A binder for this site on hydroxymyristoyl-ACP dehydratase from Bacteroidales faces a chemically mixed surface. Hydrophobic side chains and exposed backbone near the N-terminus lie beside helices rich in polar groups, and covering a polar group costs energy unless its hydrogen bonds to water are replaced. All structures and binding outcomes here come from computation, and none has been measured.

Target sequence: MRKVPIIHGEGILNLIPQRPPIVMVGSFCGIEGNCSYSALTITADNIFCQGDELQEAGIIEHIAQSAAARIGYLYLQKNEPVPLGFIGSVDKLILHRLPKVGQELFTEITIIQEVFDITLISACVSAAEEMIAECRMKIFLDKK

Starting nanobody: EVQLVESGGGLVQAGGSLRLSCVASGIPPSLLNVAWYRQPPGNERDWVATIIGDSVVYADSVKGRFTVSRDNAKNTLYLQMNSLEPEDTATYYCWDVDRDIWGQGTLVTVSS

Co-folded model of the target and the binder:
């Protein structure tokens, strides 16, 4: 699990199309093989929080933006324009617990399969070395 | 063995300028993806800037004052630091983010 940011803070806007107030990735920590790593610190003003807990919709958005950040990073490495991506489906979601304000999420995105313009990924989200959530997600890339 | 060596640190007055170099050895000339970090005395390392391909991303605290550039023929990256402030005092490190290799650091001291 890589946790040292390669790109952090406002620099994330170079990797993903989302903008404030819906930026749900704080750091991109790199790629090893078919895995990528990202992080987010949960703040009290996060729009997906109810009370002191980040809700399921915020976790799904964080996973989606983490996958987008991986794609954006690969395209920056190639000196190519970052393509738009769209979520096709979220499958096999398991939510172990809702994370709390002040915690830092660490997320691993694994590429399972690429067929035509569809990429199947799995995601594992943890905080304080405990599992928060996991799922599979299909992503469509618009390369034109 | 691939190694990164930072150089160009030293003592400079506030408002001054300094150029740091990061030289990669042990590999043929190539496009390096590098992050610059700094560690102020008694504090943790802070991200400064990252160059990926032709794109450079800066921390807010250094935007407009620091510039990253490269000379791929020499496997060298540069960090040009202008309008230096005492808060910029730190050991500066370069990090090859693809190979996960850090340099040893070069000390920059900015006096008031």
């Amino acid at each position: 699990m890589r946790k040292v940011p390669i790109i952090h803070g406002e620099g994330i806007l170079n990797l993903i199309p989302q903008r404030p107030p819906i930026v749900m990735v704080g750091s991109f920590c790199g790629i090893e093989g078919n895995c990528s790593y990202s992080a987010l610190t949960i703040t009290a003003d996060n729009i997906f929080c109810q009370g002191d807990e980040l809700q399921e919709a915020g976790i799904i958005e964080h996973i989606a933006q983490s996958a987008a950040a991986r794609i954006g990073y690969l395209y920056l490495q190639k000196n190519e324009p970052v393509p738009l991506g769209f979520i096709g489906s979220v499958d096999k979601l398991i939510l172990h617990r809702l994370p709390k304000v002040g915690q830092e999420l660490f997320t691993e995105i694994t590429i399972i399969q690429e067929v035509f313009d569809i990429t199947l990924i799995s995601a594992c989200v943890s905080a304080a070395e405990e599992m928060i959530a996991e799922c599979r997600m299909k992503i469509f890339l618009d390369k034109k | 063995e691939v190694q990164l060596v930072e150089s160009g640190g030293g003592l400079v007055q506030a408002g001054g300028s300094l150029r740091l170099s990061c030289v990669a050895s042990g590999i043929p000339p190539s496009l390096l993806n590098v992050a610059w970090y700094r560690q102020p005395p008694g504090n943790e390392r802070d991200w400064v800037a990252t160059i990926i391909g032709d794109s450079v991303v800066y921390a807010d605290s250094v935007k407009g004052r620091f510039t990253v550039s490269r000379d791929n023929a020499k496997n060298t990256l540069y960090l040009q630091m202008n309008s230096l402030e005492p808060e910029d005092t730190a050991t500066y490190y370069c990090w090859d983010v693809d190979r996960d290799i850090w340099g040893q650091g070069t000390l920059v001291t900015v006096s008031s």

Each design mutates the baseline, meaning the best nanobody so far, and is compared with it. Mutated residues always belong to the binder.

## Design 1: Ser55Asn + Val57Ile

In CDR2, Ser55 only grazes target Leu76, while Val57 rests against target Gly11 and Asn14. With both mutations, computed binding goes up, and this becomes the baseline.

Asn55 packs against target Leu76 and hydrogen-bonds to its backbone and to target Asn79, which also gains a hydrogen bond from binder Asp54. Ile57 keeps valine's contacts and reaches target Ile7. Polar pairing and added hydrophobic contact may both help, but this design cannot separate them.

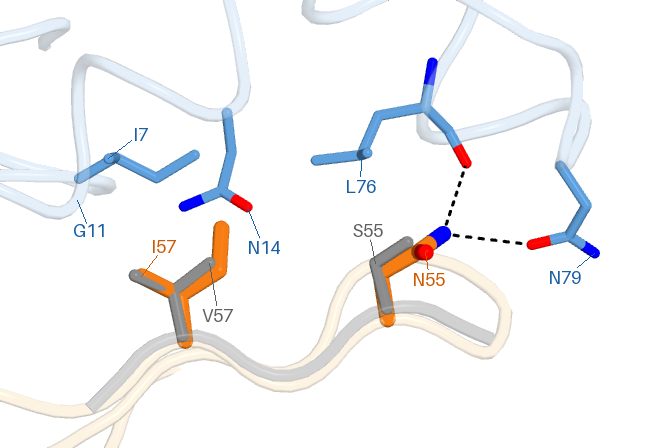
Val57Ile and Ser55Asn beside target Ile7, Gly11, Asn14, Leu76 and Asn79, with old side chains gray, new ones orange and target residues blue. Each close-up shows one of several predicted models, with close polar atoms joined by dashes; the text counts only contacts that most of the models share.

## Design 2: Asn55Leu + Asp98Ile

Asn55 hydrogen-bonds to the target's Leu76 backbone and Asn79, and Asp98 in CDR3 to target Gln77. The pair is predicted to weaken binding sharply and is dropped.

No reliable bound arrangement emerges. Neither new side chain can hydrogen-bond, a plausible cause, though either mutation could be responsible.

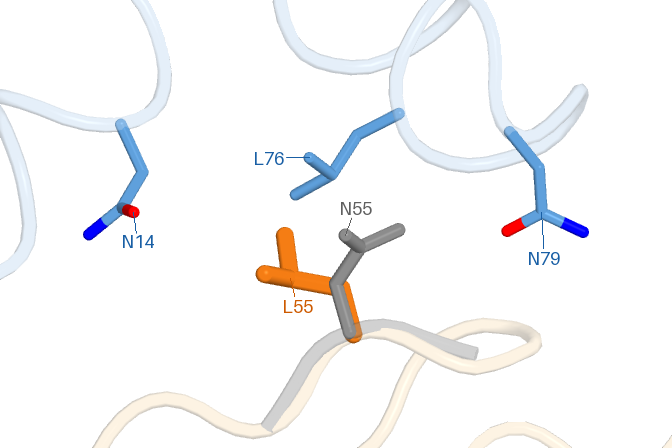
Asn55Leu overlaid on the earlier pose, near target Asn14, Leu76 and Asn79.

## Design 3: Gly53Asn

Gly53 in CDR2 has only glancing contact with target Leu76, Gln77 and Asn79. The modelled interface improves, so Asn53 joins Asn55 and Ile57 in the baseline.

Asn53 hydrogen-bonds to the backbone of target Gln77 and lies against target Asn79, although binder Asp54 loses its packing and backbone hydrogen bond there. Helix ends often leave backbone groups unpaired, which probably makes an amide a good partner here.

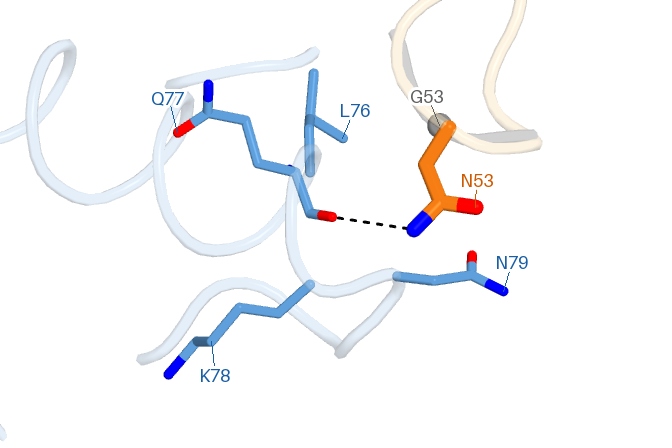
Gly53Asn beside target Leu76, Gln77, Lys78 and Asn79.

## Design 4: Ile52Trp

Ile52 in CDR2 nestles against target Tyr73, Leu76 and Gln77. The tryptophan version is expected to be a far weaker binder, and Ile52 stays.

The nanobody can no longer be placed with confidence. The rigid indole is probably too large for the space against this helix.

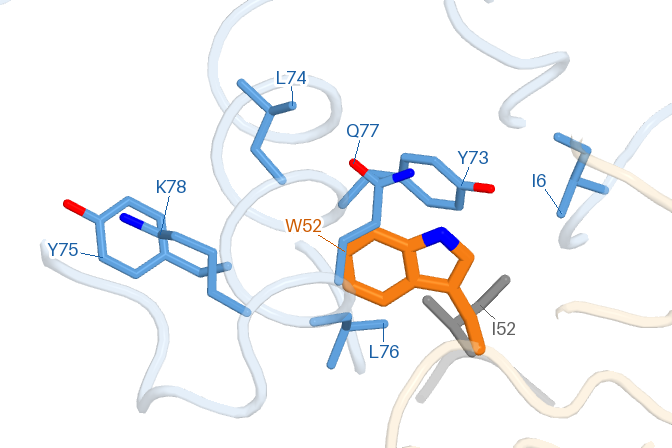
Ile52Trp overlaid on the earlier pose, near target Ile6 and Tyr73 through Lys78.

## Design 5: Asn55Val + Val97Met

Asn55 engages target Leu76 and Asn79, while Val97 in CDR3 touches target Ile6. Computed binding goes down steeply, and neither mutation is kept.

There is no dependable complex to inspect. The lost amide, crowding by the longer methionine, or both could be the cause.

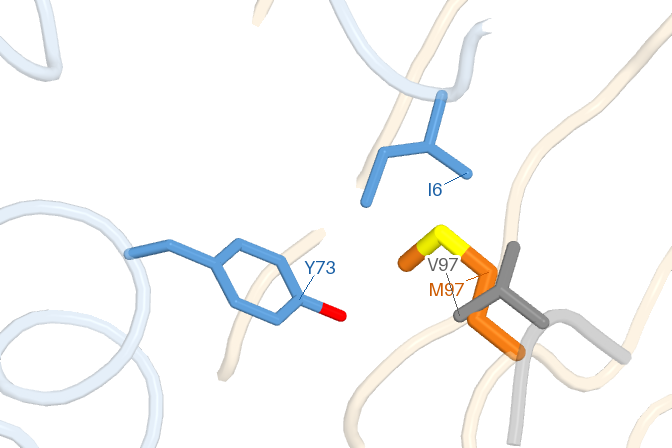
Val97Met beside target Ile6 and Tyr73.

## Design 6: Asn55Tyr

Here Asn55, with its hydrogen bonds to target Leu76 and Asn79, changes alone. The design is predicted to bind much worse and is set aside.

Tyr55 still leans on target Leu76 but makes neither bond. Binder Thr50 shifts its packing from target Ile7 to Ile6, and binder Trp95 loses target Pro5. The bulky ring apparently cannot put its hydroxyl where the amide sat.

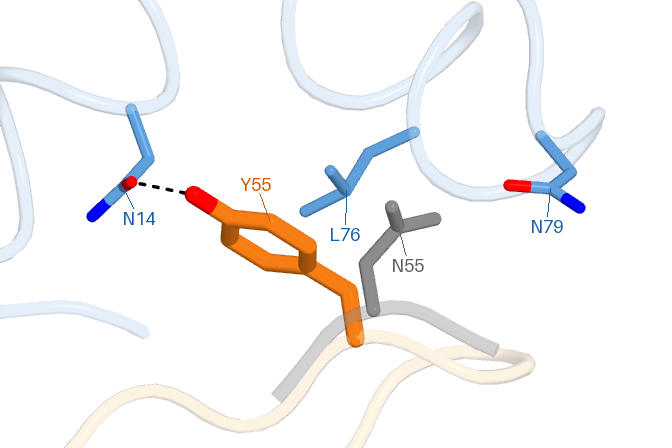
Asn55Tyr beside target Asn14, Leu76 and Asn79.

## Design 7: Ile57Ser

Ile57 covers target Ile7, Gly11 and Asn14. With serine, the modelled interface deteriorates, so isoleucine remains.

Ser57 scarcely reaches those residues, and binder Asn55 trades its hydrogen bonds for one to target Asn14. Gains elsewhere, including a salt bridge from binder Lys63 to target Glu10, do not compensate. A larger nonpolar side chain likely fills the space over the target's glycine and may steady CDR2.

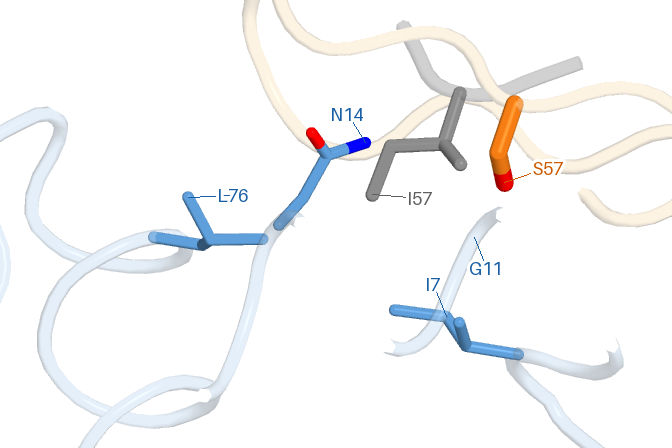
Ile57Ser beside target Ile7, Gly11, Asn14 and Leu76.

## Design 8: Asn33Tyr + Asp54Leu

Asn33 in CDR1 just brushes target Gln77, and Asp54 in CDR2 hydrogen-bonds to target Asn79. Together the mutations are predicted to weaken binding greatly, and the baseline stands.

The binding geometry becomes uncertain. Tyrosine may crowd the interface and leucine removes a polar partner, but their separate effects are unknown.

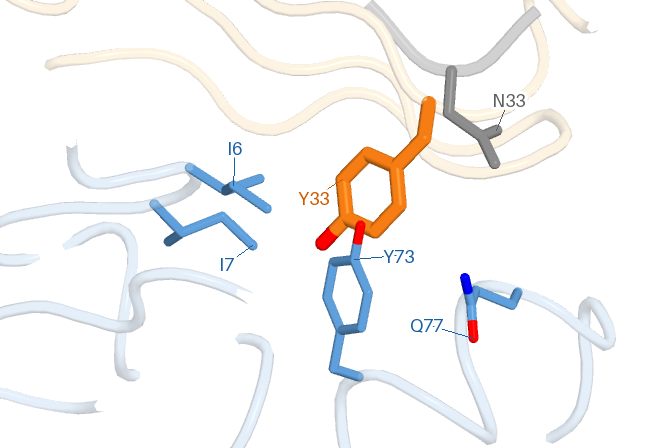
Asn33Tyr overlaid on the earlier pose, near target Ile6, Ile7, Tyr73 and Gln77.

## Design 9: Asn55Lys

Lysine replaces the amide that links position 55 to target Leu76 and Asn79. Computed binding is about unchanged, and the baseline keeps Asn55.

Lys55 retains the packing against target Leu76 and hydrogen-bonds to target Asn14. Its flexible chain and polar tip seem to offer a comparable alternative.

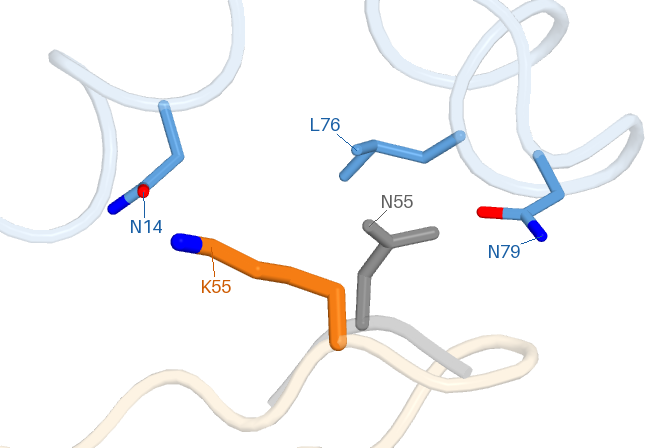
Asn55Lys beside target Asn14, Leu76 and Asn79.

## Design 10: Ala35Phe

Ala35 in CDR1 has no persistent contact with the target. The mutant is expected to be a much weaker binder and is discarded.

It yields no trustworthy pose, so contacts cannot explain the loss. A phenyl ring may displace neighbouring binder side chains that do meet the target.

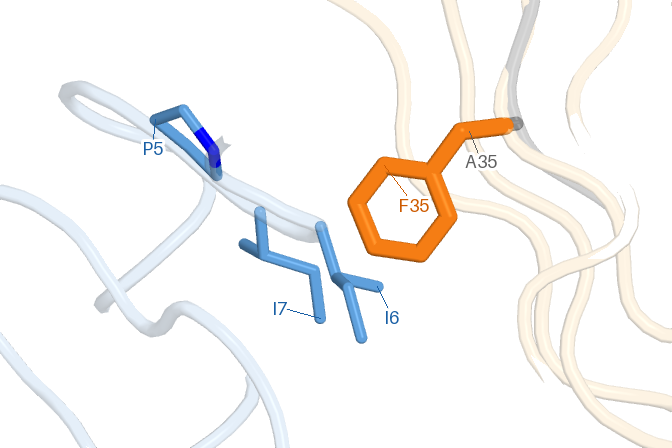
Ala35Phe overlaid on the earlier pose, near target Pro5, Ile6 and Ile7.

## Design 11: Asn53Trp + Val97Leu

Asn53 bonds to the target's Gln77 backbone and touches its Asn79, while Val97 meets target Ile6. The modelled interface deteriorates severely, leaving the baseline as it is.

No convincing placement is found. Both mutations add bulk and one removes an amide, so crowding or lost hydrogen bonding could be responsible.

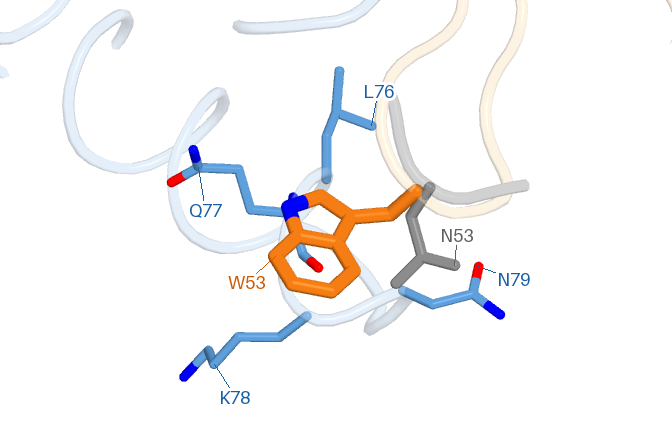
Asn53Trp overlaid on the earlier pose, near target Leu76, Gln77, Lys78 and Asn79.

## Design 12: Trp95Tyr + Asp98Tyr

In CDR3, Trp95 spans target Val4, Pro5 and Ile6, while Asp98 now only skims target Tyr73 and Gln77. This design is predicted to bind far worse and is not carried forward.

Its contacts cannot be assigned reliably. Tyr95 may cover the hydrophobic stretch less well, or Tyr98 may not fit beside the helix.

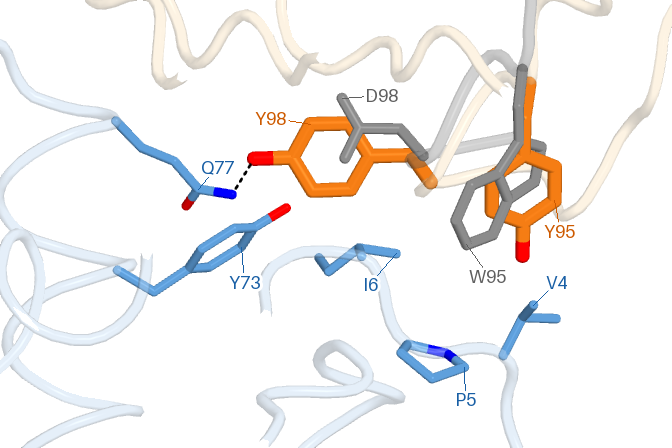
Trp95Tyr and Asp98Tyr beside target Val4, Pro5, Ile6, Tyr73 and Gln77.

## Design 13: Leu32Ile

Leu32 in CDR1 makes no lasting target contact. Predicted binding stays roughly level, and leucine is retained.

Ile32 also stays clear of the target, which probably explains the tolerance. Binder Asn53 and Asp54 gain contacts with target Asn79, while binder Trp95 loses target Pro5.

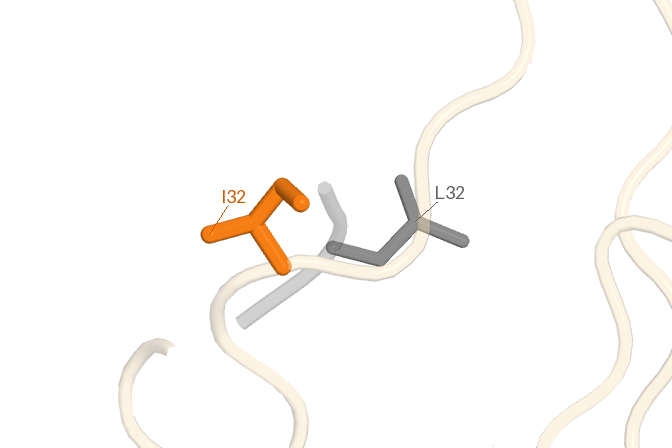
Leu32Ile, with no target residue close enough to draw.

## Design 14: Ile52Gly + Trp95Phe

Ile52 sits against target Tyr73, Leu76 and Gln77, and Trp95 against target Val4, Pro5 and Ile6. Computed binding goes down by a wide margin, so both original residues stay.

The complex has no well-defined arrangement. Each mutation removes nonpolar surface and plausibly loosens packing, but neither is tested alone.

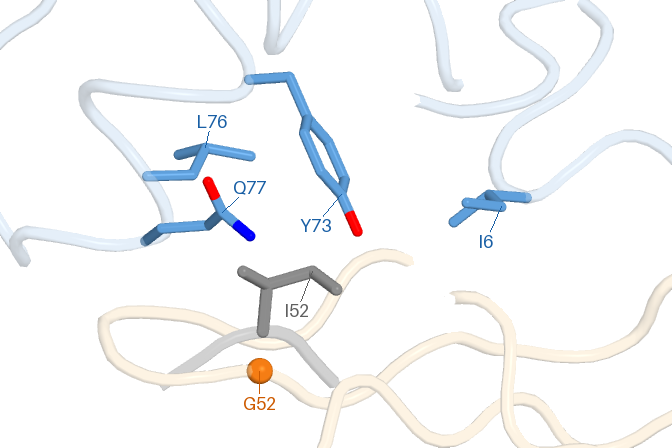
Ile52Gly overlaid on the earlier pose, near target Ile6, Tyr73, Leu76 and Gln77.

## Design 15: Asn55Met

Methionine takes the place of Asn55, the hydrogen-bonding partner of target Leu76 and Asn79. The result is expected to be a weaker binder and is not adopted.

Met55 packs against target Ile7, Asn14 and Leu76 without hydrogen bonding. Among other shifts, binder Trp47 loses its bond to the target's Ile6 backbone, and both it and binder Thr50 lose target Ile7. Taken with tyrosine and lysine, this suggests that packing alone cannot replace a hydrogen bond at position 55.

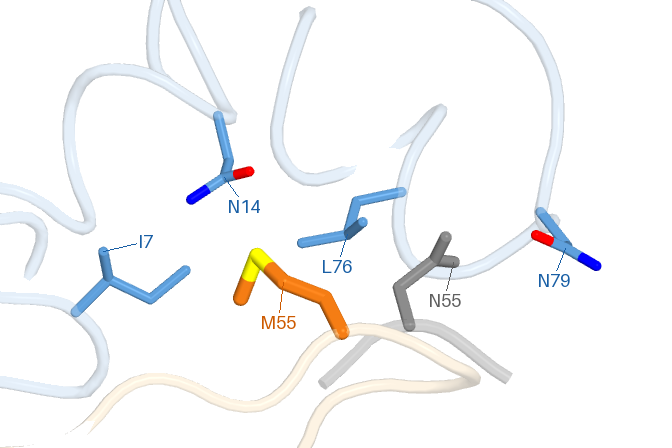
Asn55Met beside target Ile7, Asn14, Leu76 and Asn79.

## What the predictions favor

The best overall is design 3, carrying Gly53Asn + Ser55Asn + Val57Ile. Its interface is confidently modelled, and it is predicted to bind far better than the starting nanobody.

Final sequence: EVQLVESGGGLVQAGGSLRLSCVASGIPPSLLNVAWYRQPPGNERDWVATIINDNVIYADSVKGRFTVSRDNAKNTLYLQMNSLEPEDTATYYCWDVDRDIWGQGTLVTVSS

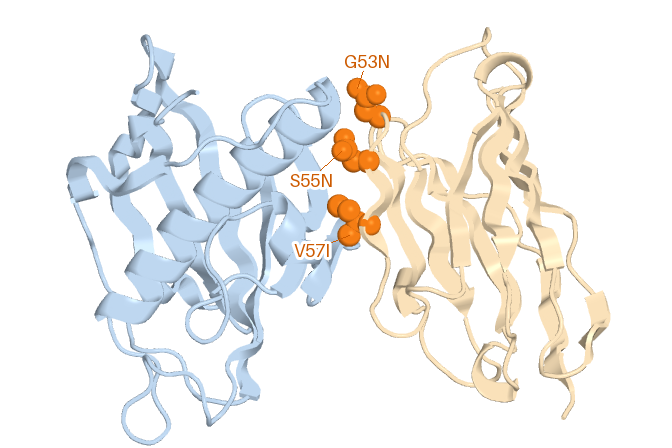
The final complex, with the target pale blue, the binder pale orange and side chains that differ from the start as orange spheres.

Along the target's N-terminal stretch, Val4 to His8, the predictions favor nonpolar cover combined with hydrogen bonds to backbone. Binder Tyr37, Trp47 and Thr50 supply both, and Trp95, Val97 and Trp102 add packing, although none of these is mutated alone.

Against the helices, they favor medium-sized aliphatic side chains at binder positions 52 and 57, with isoleucine at both. Between them, compact polar residues (Asn53, Asp54 and Asn55) pair with the target's Leu76 and Gln77 backbone and its Asn79. Lysine is a comparable option at 55.

The predictions argue against large aromatics at binder positions 35, 52 and 55, against shrinking 57 to serine, and against trading the hydrogen bonds at 55 for packing alone. Hydrophobic or aromatic substitutions at 33, 53, 54, 95, 97 and 98 also merit caution, but that evidence comes only from paired mutations.